The starting design was a 125-residue nanobody (VHH), modelled against a eukaryotic peptidylprolyl isomerase.

Target sequence: MGVQKTILQEGNGPSPQKGDQVTMEYTGWLKTADNGKGKQFDSTTGHGPFKTPIGIGRVIKGWDEGVVQMKLGEKARLDISSDFAYGDQEFPGLIPPHSDLIFEVELKKIN

Starting design: EVQLVESGGGVVQPGRSLRLSCAASGFTFSNYNMHWVRQAPGKGLEWIGNIYVGGYTRYNPSLKSLVTISRDDSTNTLYLQMNSLRAEDTAIYYCARALYSGFVAVPGKEELDSWGKGTLVTVSS

Here is the predicted structure of the unmutated complex.
Amino acid sequence: MGVQKTILQEGNGPSPQKGDQVTMEYTGWLKTADNGKGKQFDSTTGHGPFKTPIGIGRVIKGWDEGVVQMKLGEKARLDISSDFAYGDQEFPGLIPPHSDLIFEVELKKIN
Amino acid sequence: EVQLVESGGGVVQPGRSLRLSCAASGFTFSNYNMHWVRQAPGKGLEWIGNIYVGGYTRYNPSLKSLVTISRDDSTNTLYLQMNSLRAEDTAIYYCARALYSGFVAVPGKEELDSWGKGTLVTVSS
Repeated sequence: MGVQKTILQEGNGPSPQKGDQVTMEYTGWLKTADNGKGKQFDSTTGHGPFKTPIGIGRVIKGWDEGVVQMKLGEKARLDISSDFAYGDQEFPGLIPPHSDLIFEVELKKIN
Repeated sequence: EVQLVESGGGVVQPGRSLRLSCAASGFTFSNYNMHWVRQAPGKGLEWIGNIYVGGYTRYNPSLKSLVTISRDDSTNTLYLQMNSLRAEDTAIYYCARALYSGFVAVPGKEELDSWGKGTLVTVSS
């Protein structure tokens, strides 16, 4: 339940504080029943990095809670349960309701 | 400088269709989710819908049978197709750029950081 962060590549800088702007690279997949990466629904590849204030409810809860645990330069896997993602909401043809998600994320810049 | 310029408004008869355009410049259009919002005379803003990077669309449930949003990243243009127009669709129609790309933002809480000046649509007999 919630978000589980697994480090893929260690960072060595500070972690963001709530309200900081983070610059992220990421790819997101629907999670399969065997905890693997299913259909990719989102990626910064080809679209430039993603910038957002973090920890203040602008992004899904799994990001708000997961990204604040990361260090600058870290790459991580976020395993996000549906209630920390989109819950009962759906994106027909893309993200079914009650979807668990996997993101691979990289924290590129803080502020 | 980010610029969004709506066009295609005017006076139309009820039951007719109308396509609005929004010309974008001063930023990499293909990297941003885009929105249409309208404001009827004397009313607050009403969200019409958005289109994500890559073309996926979401709509206000009360309007989704009447509108279609599309984008042409090669010409930096956002479109709003409106069908079966009614007098209650009279409004100023705005295009707006979301602060975010992708789907990570909470639906309905995307910040809109740049707005056009709007184009007036009047539906009148």

Residues are numbered sequentially along each chain, not by an antibody scheme. Structures and outcomes alike came from computation, and none was measured in an assay.

The binder sat on the target through CDR3 and CDR2. In CDR3, V104 lay among the target's Y26, F50, V59, W63 and F103 and made a backbone hydrogen bond to target I60. The binder's own F103 rested against target D42, F91 and L94, its backbone hydrogen-bonded to target D42 and Y86. Binder V106 paired backbones with target R58, and binder Y100 leaned on target F50. In CDR2, Y52, Y56 and R58 gathered around the target's F91. Both chains had an R58 and an F103; every change below refers to the binder.

## Design 1: V104P

Replacing V104 in CDR3 with proline was predicted to weaken binding greatly. The valine had nestled in the target's largely aromatic pocket while hydrogen-bonding to the backbone of target I60. With proline, the binder could not be placed with confidence. Proline lacks an amide hydrogen and restricts the backbone, so it may have disturbed both the loop's hydrogen bonding and its fit in the pocket.

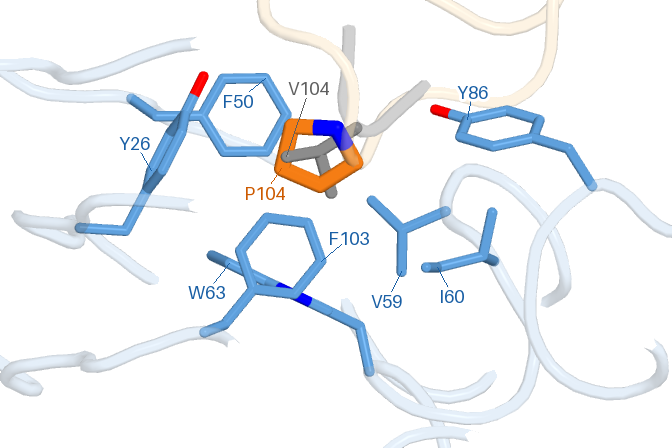
V104P, with the old side chain in gray, the new one in orange and target residues including Y26, F50, I60 and W63 in blue. Throughout, dashed lines are the polar contacts of just the one model drawn; the text counts only contacts that most of the models share.

## Design 2: Y56A/R58K/S101Q/K109E

With Y56A/R58K in CDR2 and S101Q/K109E in CDR3, the modelled interaction got stronger. A56 kept the contact with target F91 but gave up the tyrosine's reach to target P92 and L94. Binder K58 also stayed on F91 and added a hydrogen bond to the backbone of target E90. Q101 lay against target H47, where serine had only grazed target Y26, and E109 formed a salt bridge with target R58, which the like-charged lysine had hardly touched.

Because the changes came together, none could be credited alone. All four were carried forward.

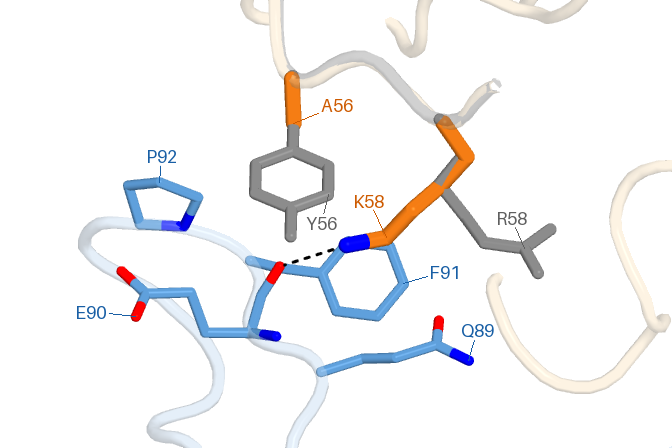
Y56A/R58K near target Q89, E90, F91 and P92, with the old binder laid onto the new pose.

## Design 3: A105V

A105V, in CDR3, was predicted to be severely damaging relative to the best design so far. Alanine had set its methyl group against target F50, and the valine version yielded no reliable binding mode. Branching so close to the backbone may have been hard to accommodate between binder V104 and V106, both hydrogen-bonded to the target's main chain. Alanine stayed.

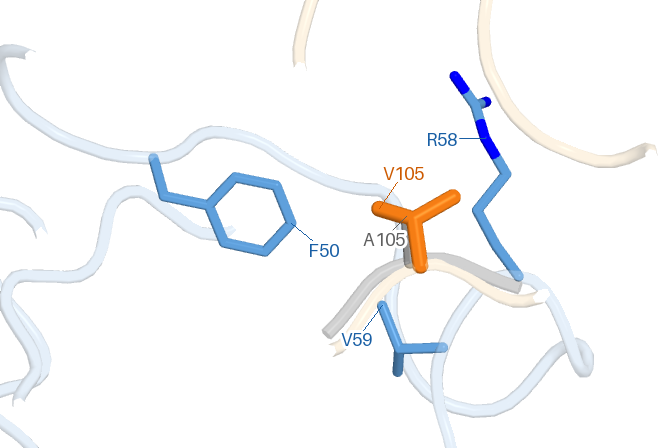
A105V beside target F50, R58 and V59.

## Design 4: G108E

Changing G108 in CDR3 to glutamate was predicted to strengthen binding, and the change was kept. Neither residue made steady contact with the target. Elsewhere, binder Y100 gained a hydrogen bond to target Y26 and left target K51, while binder K58 lost its hold on target E90 and F91. Replacing a flexible glycine may have shifted the loop's preferred shape, but the contacts did not settle the cause.

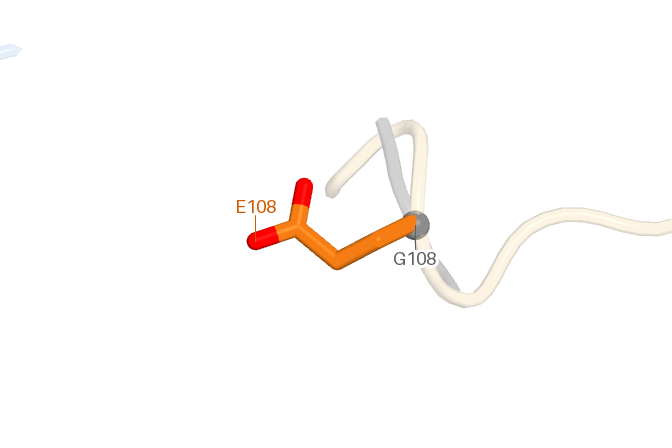
G108E, with no target residue close enough to be drawn.

## Design 5: F103I

The design carrying F103I in CDR3 was expected to be a much weaker binder. The phenylalanine had lain against target D42, F91 and L94, with its backbone bonded to target D42 and Y86. Isoleucine left the complex without a dependable pose. Hydrophobic character alone was apparently insufficient, and a flat ring probably fitted this surface better than a shorter, branched chain. The change was dropped.

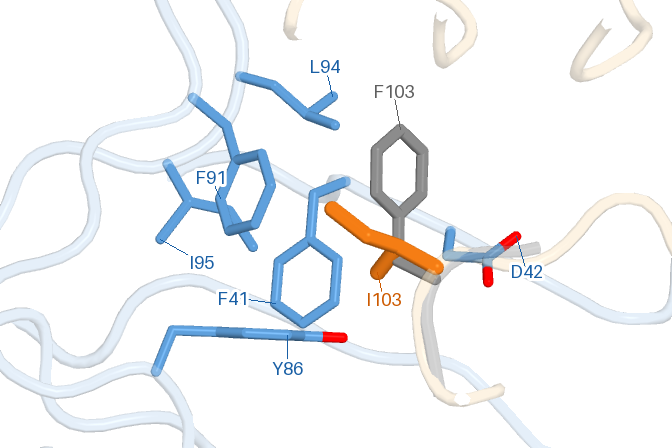
F103I among target residues including D42, Y86, F91 and L94.

## Design 6: A105R

The modelled interaction became far weaker with A105R. In place of alanine's compact contact with target F50, there was no trustworthy arrangement of the two proteins to inspect. A long, positive side chain might have crowded this stretch of CDR3 or been repelled by the nearby target R58. Alanine was again retained.

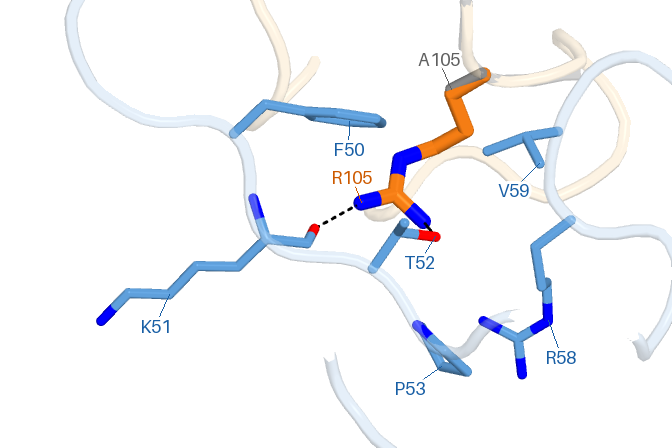
A105R with target F50, K51, T52, P53, R58 and V59.

## Design 7: E109T

E109T, late in CDR3, was predicted to be advantageous and became part of the best design so far. By this stage the glutamate still rested against target R58 but no longer formed the salt bridge. Threonine, shorter and uncharged, only brushed target G57 and R58. The contacts did not explain the gain, although the result suggested that a negative charge was unnecessary here.

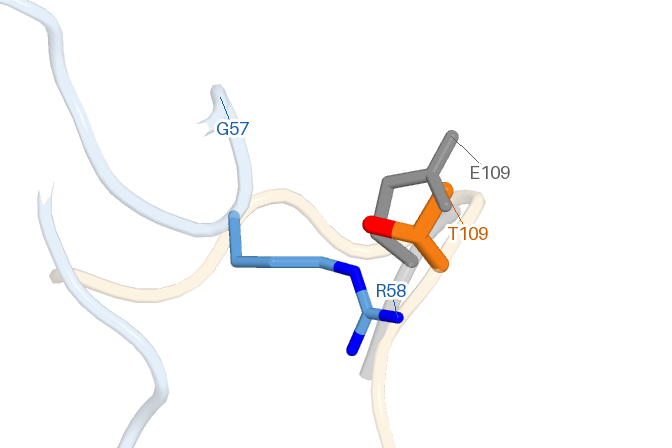
E109T next to target G57 and R58.

## Design 8: G102R

A large loss of binding was predicted for G102R in CDR3. Glycine had sat just within reach of target Y26, D42 and H47, and with arginine no convincing complex emerged. The space beside the glycine was probably too limited for so long a side chain, particularly next to the closely fitted F103 and V104 of the binder. Glycine was kept.

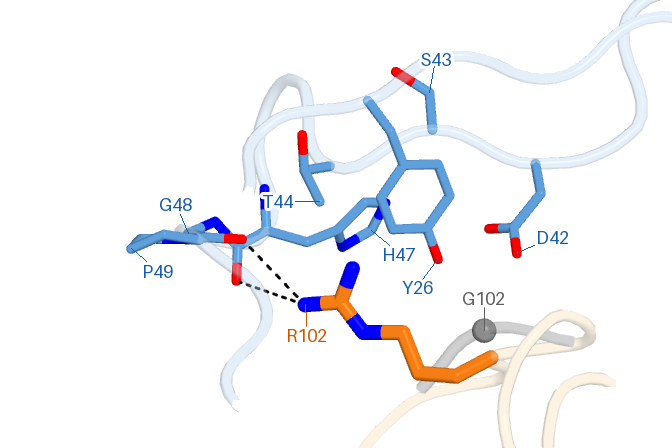
G102R facing target residues including Y26, D42, T44 and H47.

## Design 9: Y52W

Y52W in CDR2 gave what was expected to be a stronger binder. Tyrosine had contacted target F91, whereas tryptophan kept that contact and extended to target Q89. The broader indole ring plausibly covered more of this target loop while preserving the aromatic contact. W52 was carried forward.

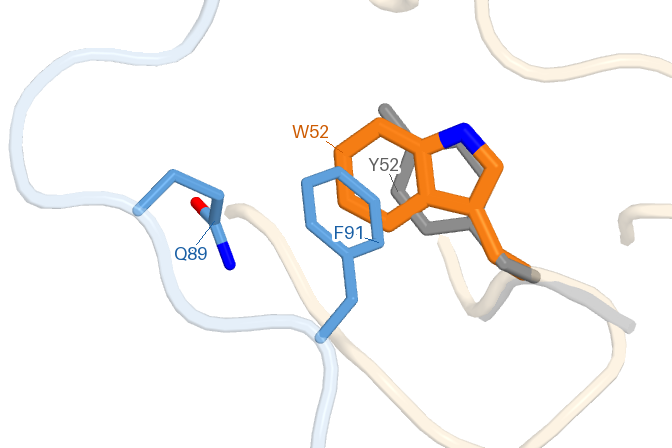
Y52W alongside target Q89 and F91.

## Design 10: Y100I

Putting isoleucine in place of Y100 in CDR3 was predicted to weaken binding sharply. Tyrosine had hydrogen-bonded to target Y26 and lain against target H47 and F50; isoleucine reached only F50. Binder A105 also lost its contact with F50, and a new hydrogen bond from binder T109 to the backbone of target G57 did not compensate. The ring's reach, its hydroxyl or both seemed to matter, and tyrosine stayed.

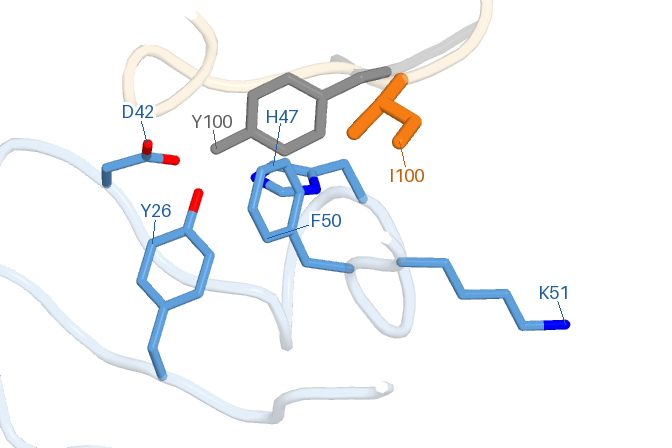
Y100I with target Y26, D42, H47, F50 and K51.

## Design 11: G102S

G102S was predicted to be tolerated, leaving binding about the same. Where glycine had made only glancing contact, serine hydrogen-bonded to target Y26 and touched target F50. Binder V104, however, lost its contact with target V59. A small polar side chain appeared to fit, with its gains perhaps offset in the neighbouring pocket. The best design so far kept glycine.

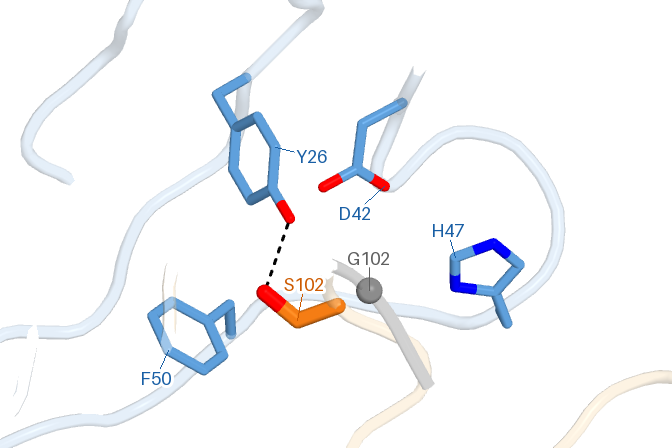
G102S near target Y26, D42, H47 and F50.

## Design 12: A56Y

Restoring the starting tyrosine in CDR2 through A56Y made the modelled interaction much weaker. Alanine had rested on target F91, and with tyrosine the binder's placement became uncertain. The starting design had accommodated this same residue, so its surroundings probably mattered. One possibility was that it competed for room near target F91 with the binder's now larger W52. The change was not kept.

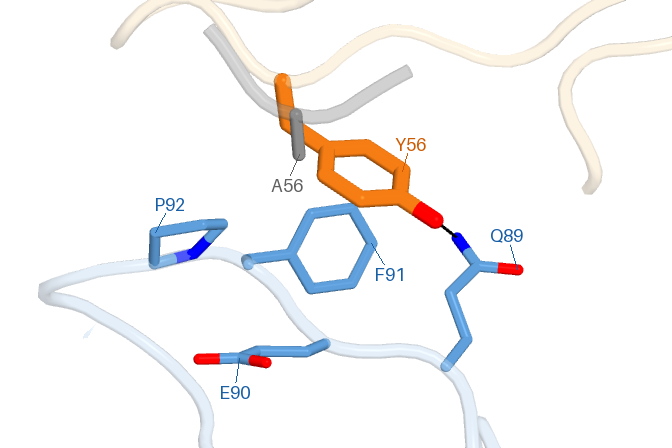
A56Y beside target Q89, E90, F91 and P92.

## Design 13: W52Y/A56Y/K58R/Q101S

Together, W52Y/A56Y/K58R/Q101S, all returns to starting residues, were predicted to be highly damaging. This time a pose was obtained, with Y56 spread over target F91, P92 and L94. Y52 kept target F91 but lost target Q89, and binder T57 lost its backbone hydrogen bond to Q89. Binder R58 instead lay against Q89 and hydrogen-bonded to it, where lysine had scarcely reached. S101, like the glutamine, contacted target H47.

Wider contact at positions 56 and 58 thus did not make a better design. The loss could not be assigned to any single change, and none was carried forward.

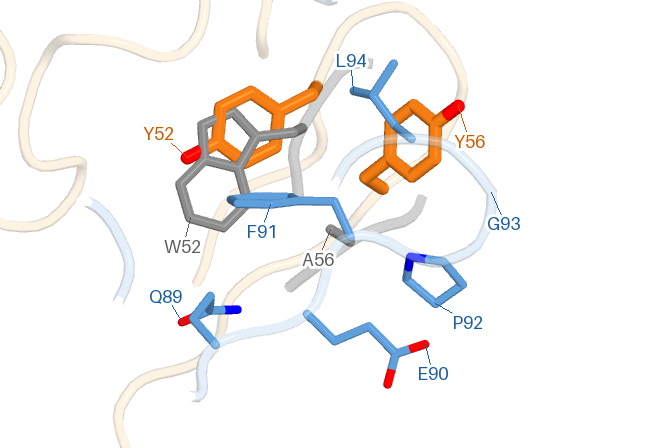
A56Y and W52Y along the target loop from Q89 to L94.

## Design 14: A105Y

With A105Y, the nanobody was expected to be a weaker binder. Tyrosine preserved alanine's contact with target F50, reached target T52 and R58, and hydrogen-bonded to the latter. These additions did not account for the decline. It was milder than with valine or arginine, so size alone was not the rule; the ring's contacts may have repaid part of the cost of fitting a larger residue. Alanine remained.

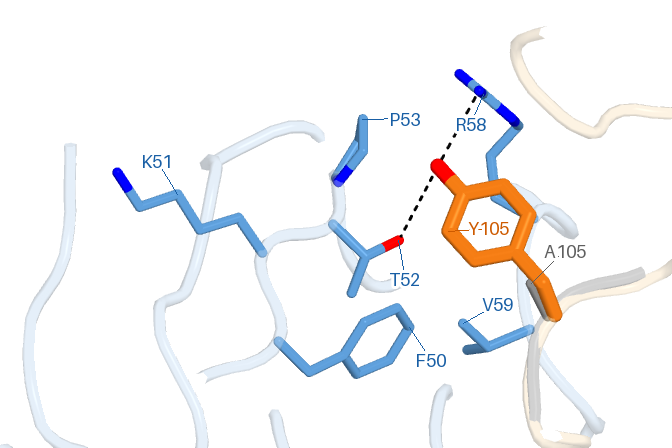
A105Y among target residues including F50, T52 and R58.

## Design 15: A56I

A56I was predicted to weaken binding substantially. Alanine's small contact with target F91 gave way to a complex that could not be modelled confidently. Taken with the tyrosine result, this suggested that CDR2, as it now stood, had little room at position 56 for either aromatic or aliphatic bulk. The change was discarded.

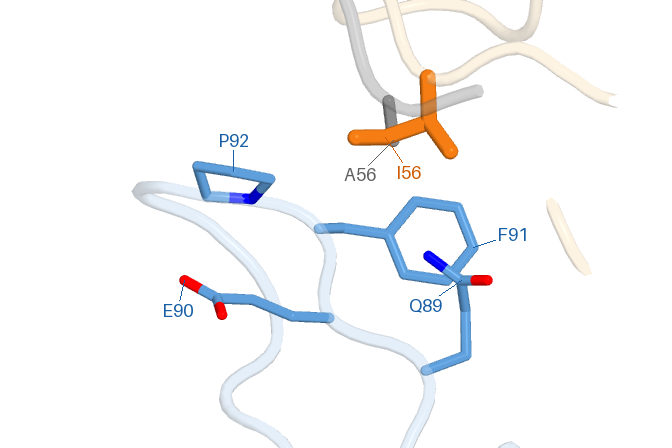
A56I next to target Q89, E90, F91 and P92.

## Design 16: Y100L

The modelled interaction weakened greatly with Y100L, and tyrosine was retained. No credible pose replaced the one in which it had engaged target Y26, H47 and F50. Leucine branches farther from the backbone than isoleucine, yet both fared badly. That pointed to what both lacked, an aromatic ring bearing a hydrogen-bonding group.

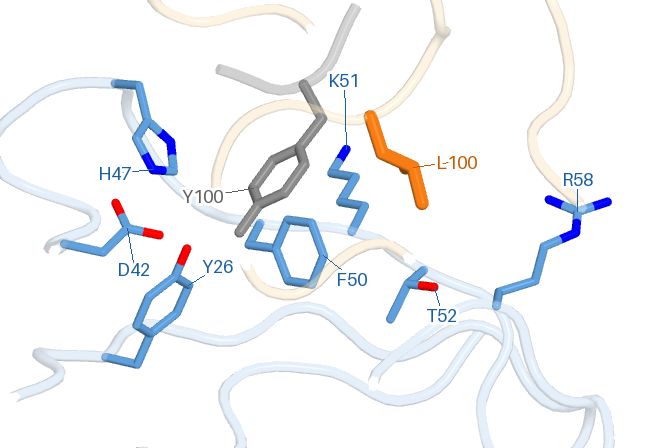
Y100L with target residues including Y26, H47 and F50.

## Design 17: G102L

G102L was predicted to be very damaging and was not adopted. Unlike glycine, leucine pressed against target Y26, D42, T44, H47 and F50. Binder Y100 gained a hydrogen bond to the backbone of target K51, and binder Q101 gained one to target H47. Meanwhile, binder V104 exchanged its packing against target V59 for I60, and binder A105 came off target F50. The extra bulk may have bought its contacts by unsettling the centre of CDR3.

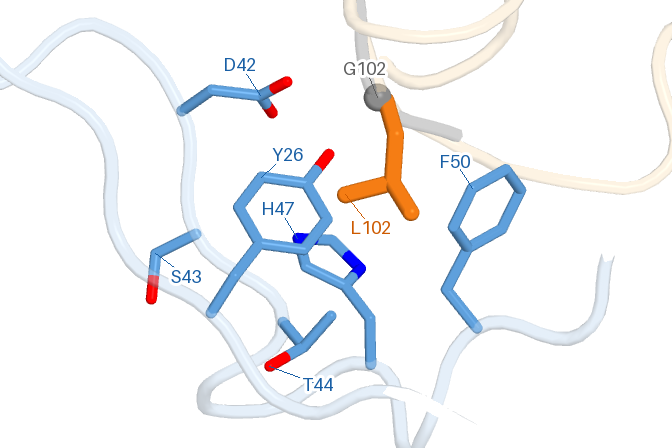
G102L amid target Y26, D42, S43, T44, H47 and F50.

## The final design

The best design overall was design 9: EVQLVESGGGVVQPGRSLRLSCAASGFTFSNYNMHWVRQAPGKGLEWIGNIWVGGATKYNPSLKSLVTISRDDSTNTLYLQMNSLRAEDTAIYYCARALYQGFVAVPETEELDSWGKGTLVTVSS

It carried Y52W/Y56A/R58K/S101Q/G108E/K109T relative to the start. Its interface was modelled with confidence, and it was predicted to bind far more strongly than the starting design, although binder residues 102 to 106 were unchanged.

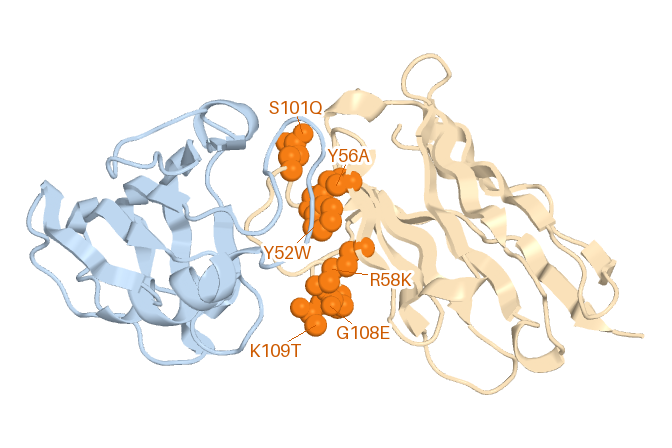
The whole final complex, with the target in pale blue, the binder in pale orange and side chains that differ from the start as orange spheres.

## What the target wanted from a binder

The predictions favored a CDR3 anchored by V104 in the target's aromatic pocket, a phenylalanine at binder position 103 against target D42, F91 and L94, and Y100 spanning target Y26, H47 and F50. Backbone hydrogen bonds from binder residues 103, 104 and 106 tied this segment down, though V106 itself was never varied. Between the anchors, small residues did best: glycine or serine at 102 and alanine at 105.

In CDR2, the predictions favored a broad tryptophan at 52 against target Q89 and F91, paired with a small alanine at 56. Binder E108 and a neutral T109 each helped for reasons the contacts left unclear, while binder K58 and Q101 were never tested alone.

The changes to avoid, by these predictions, were proline at 104, branched aliphatic replacements for the rings at 100 and 103, and bulkier side chains at 56, 102 and 105, even where they added contacts with the target.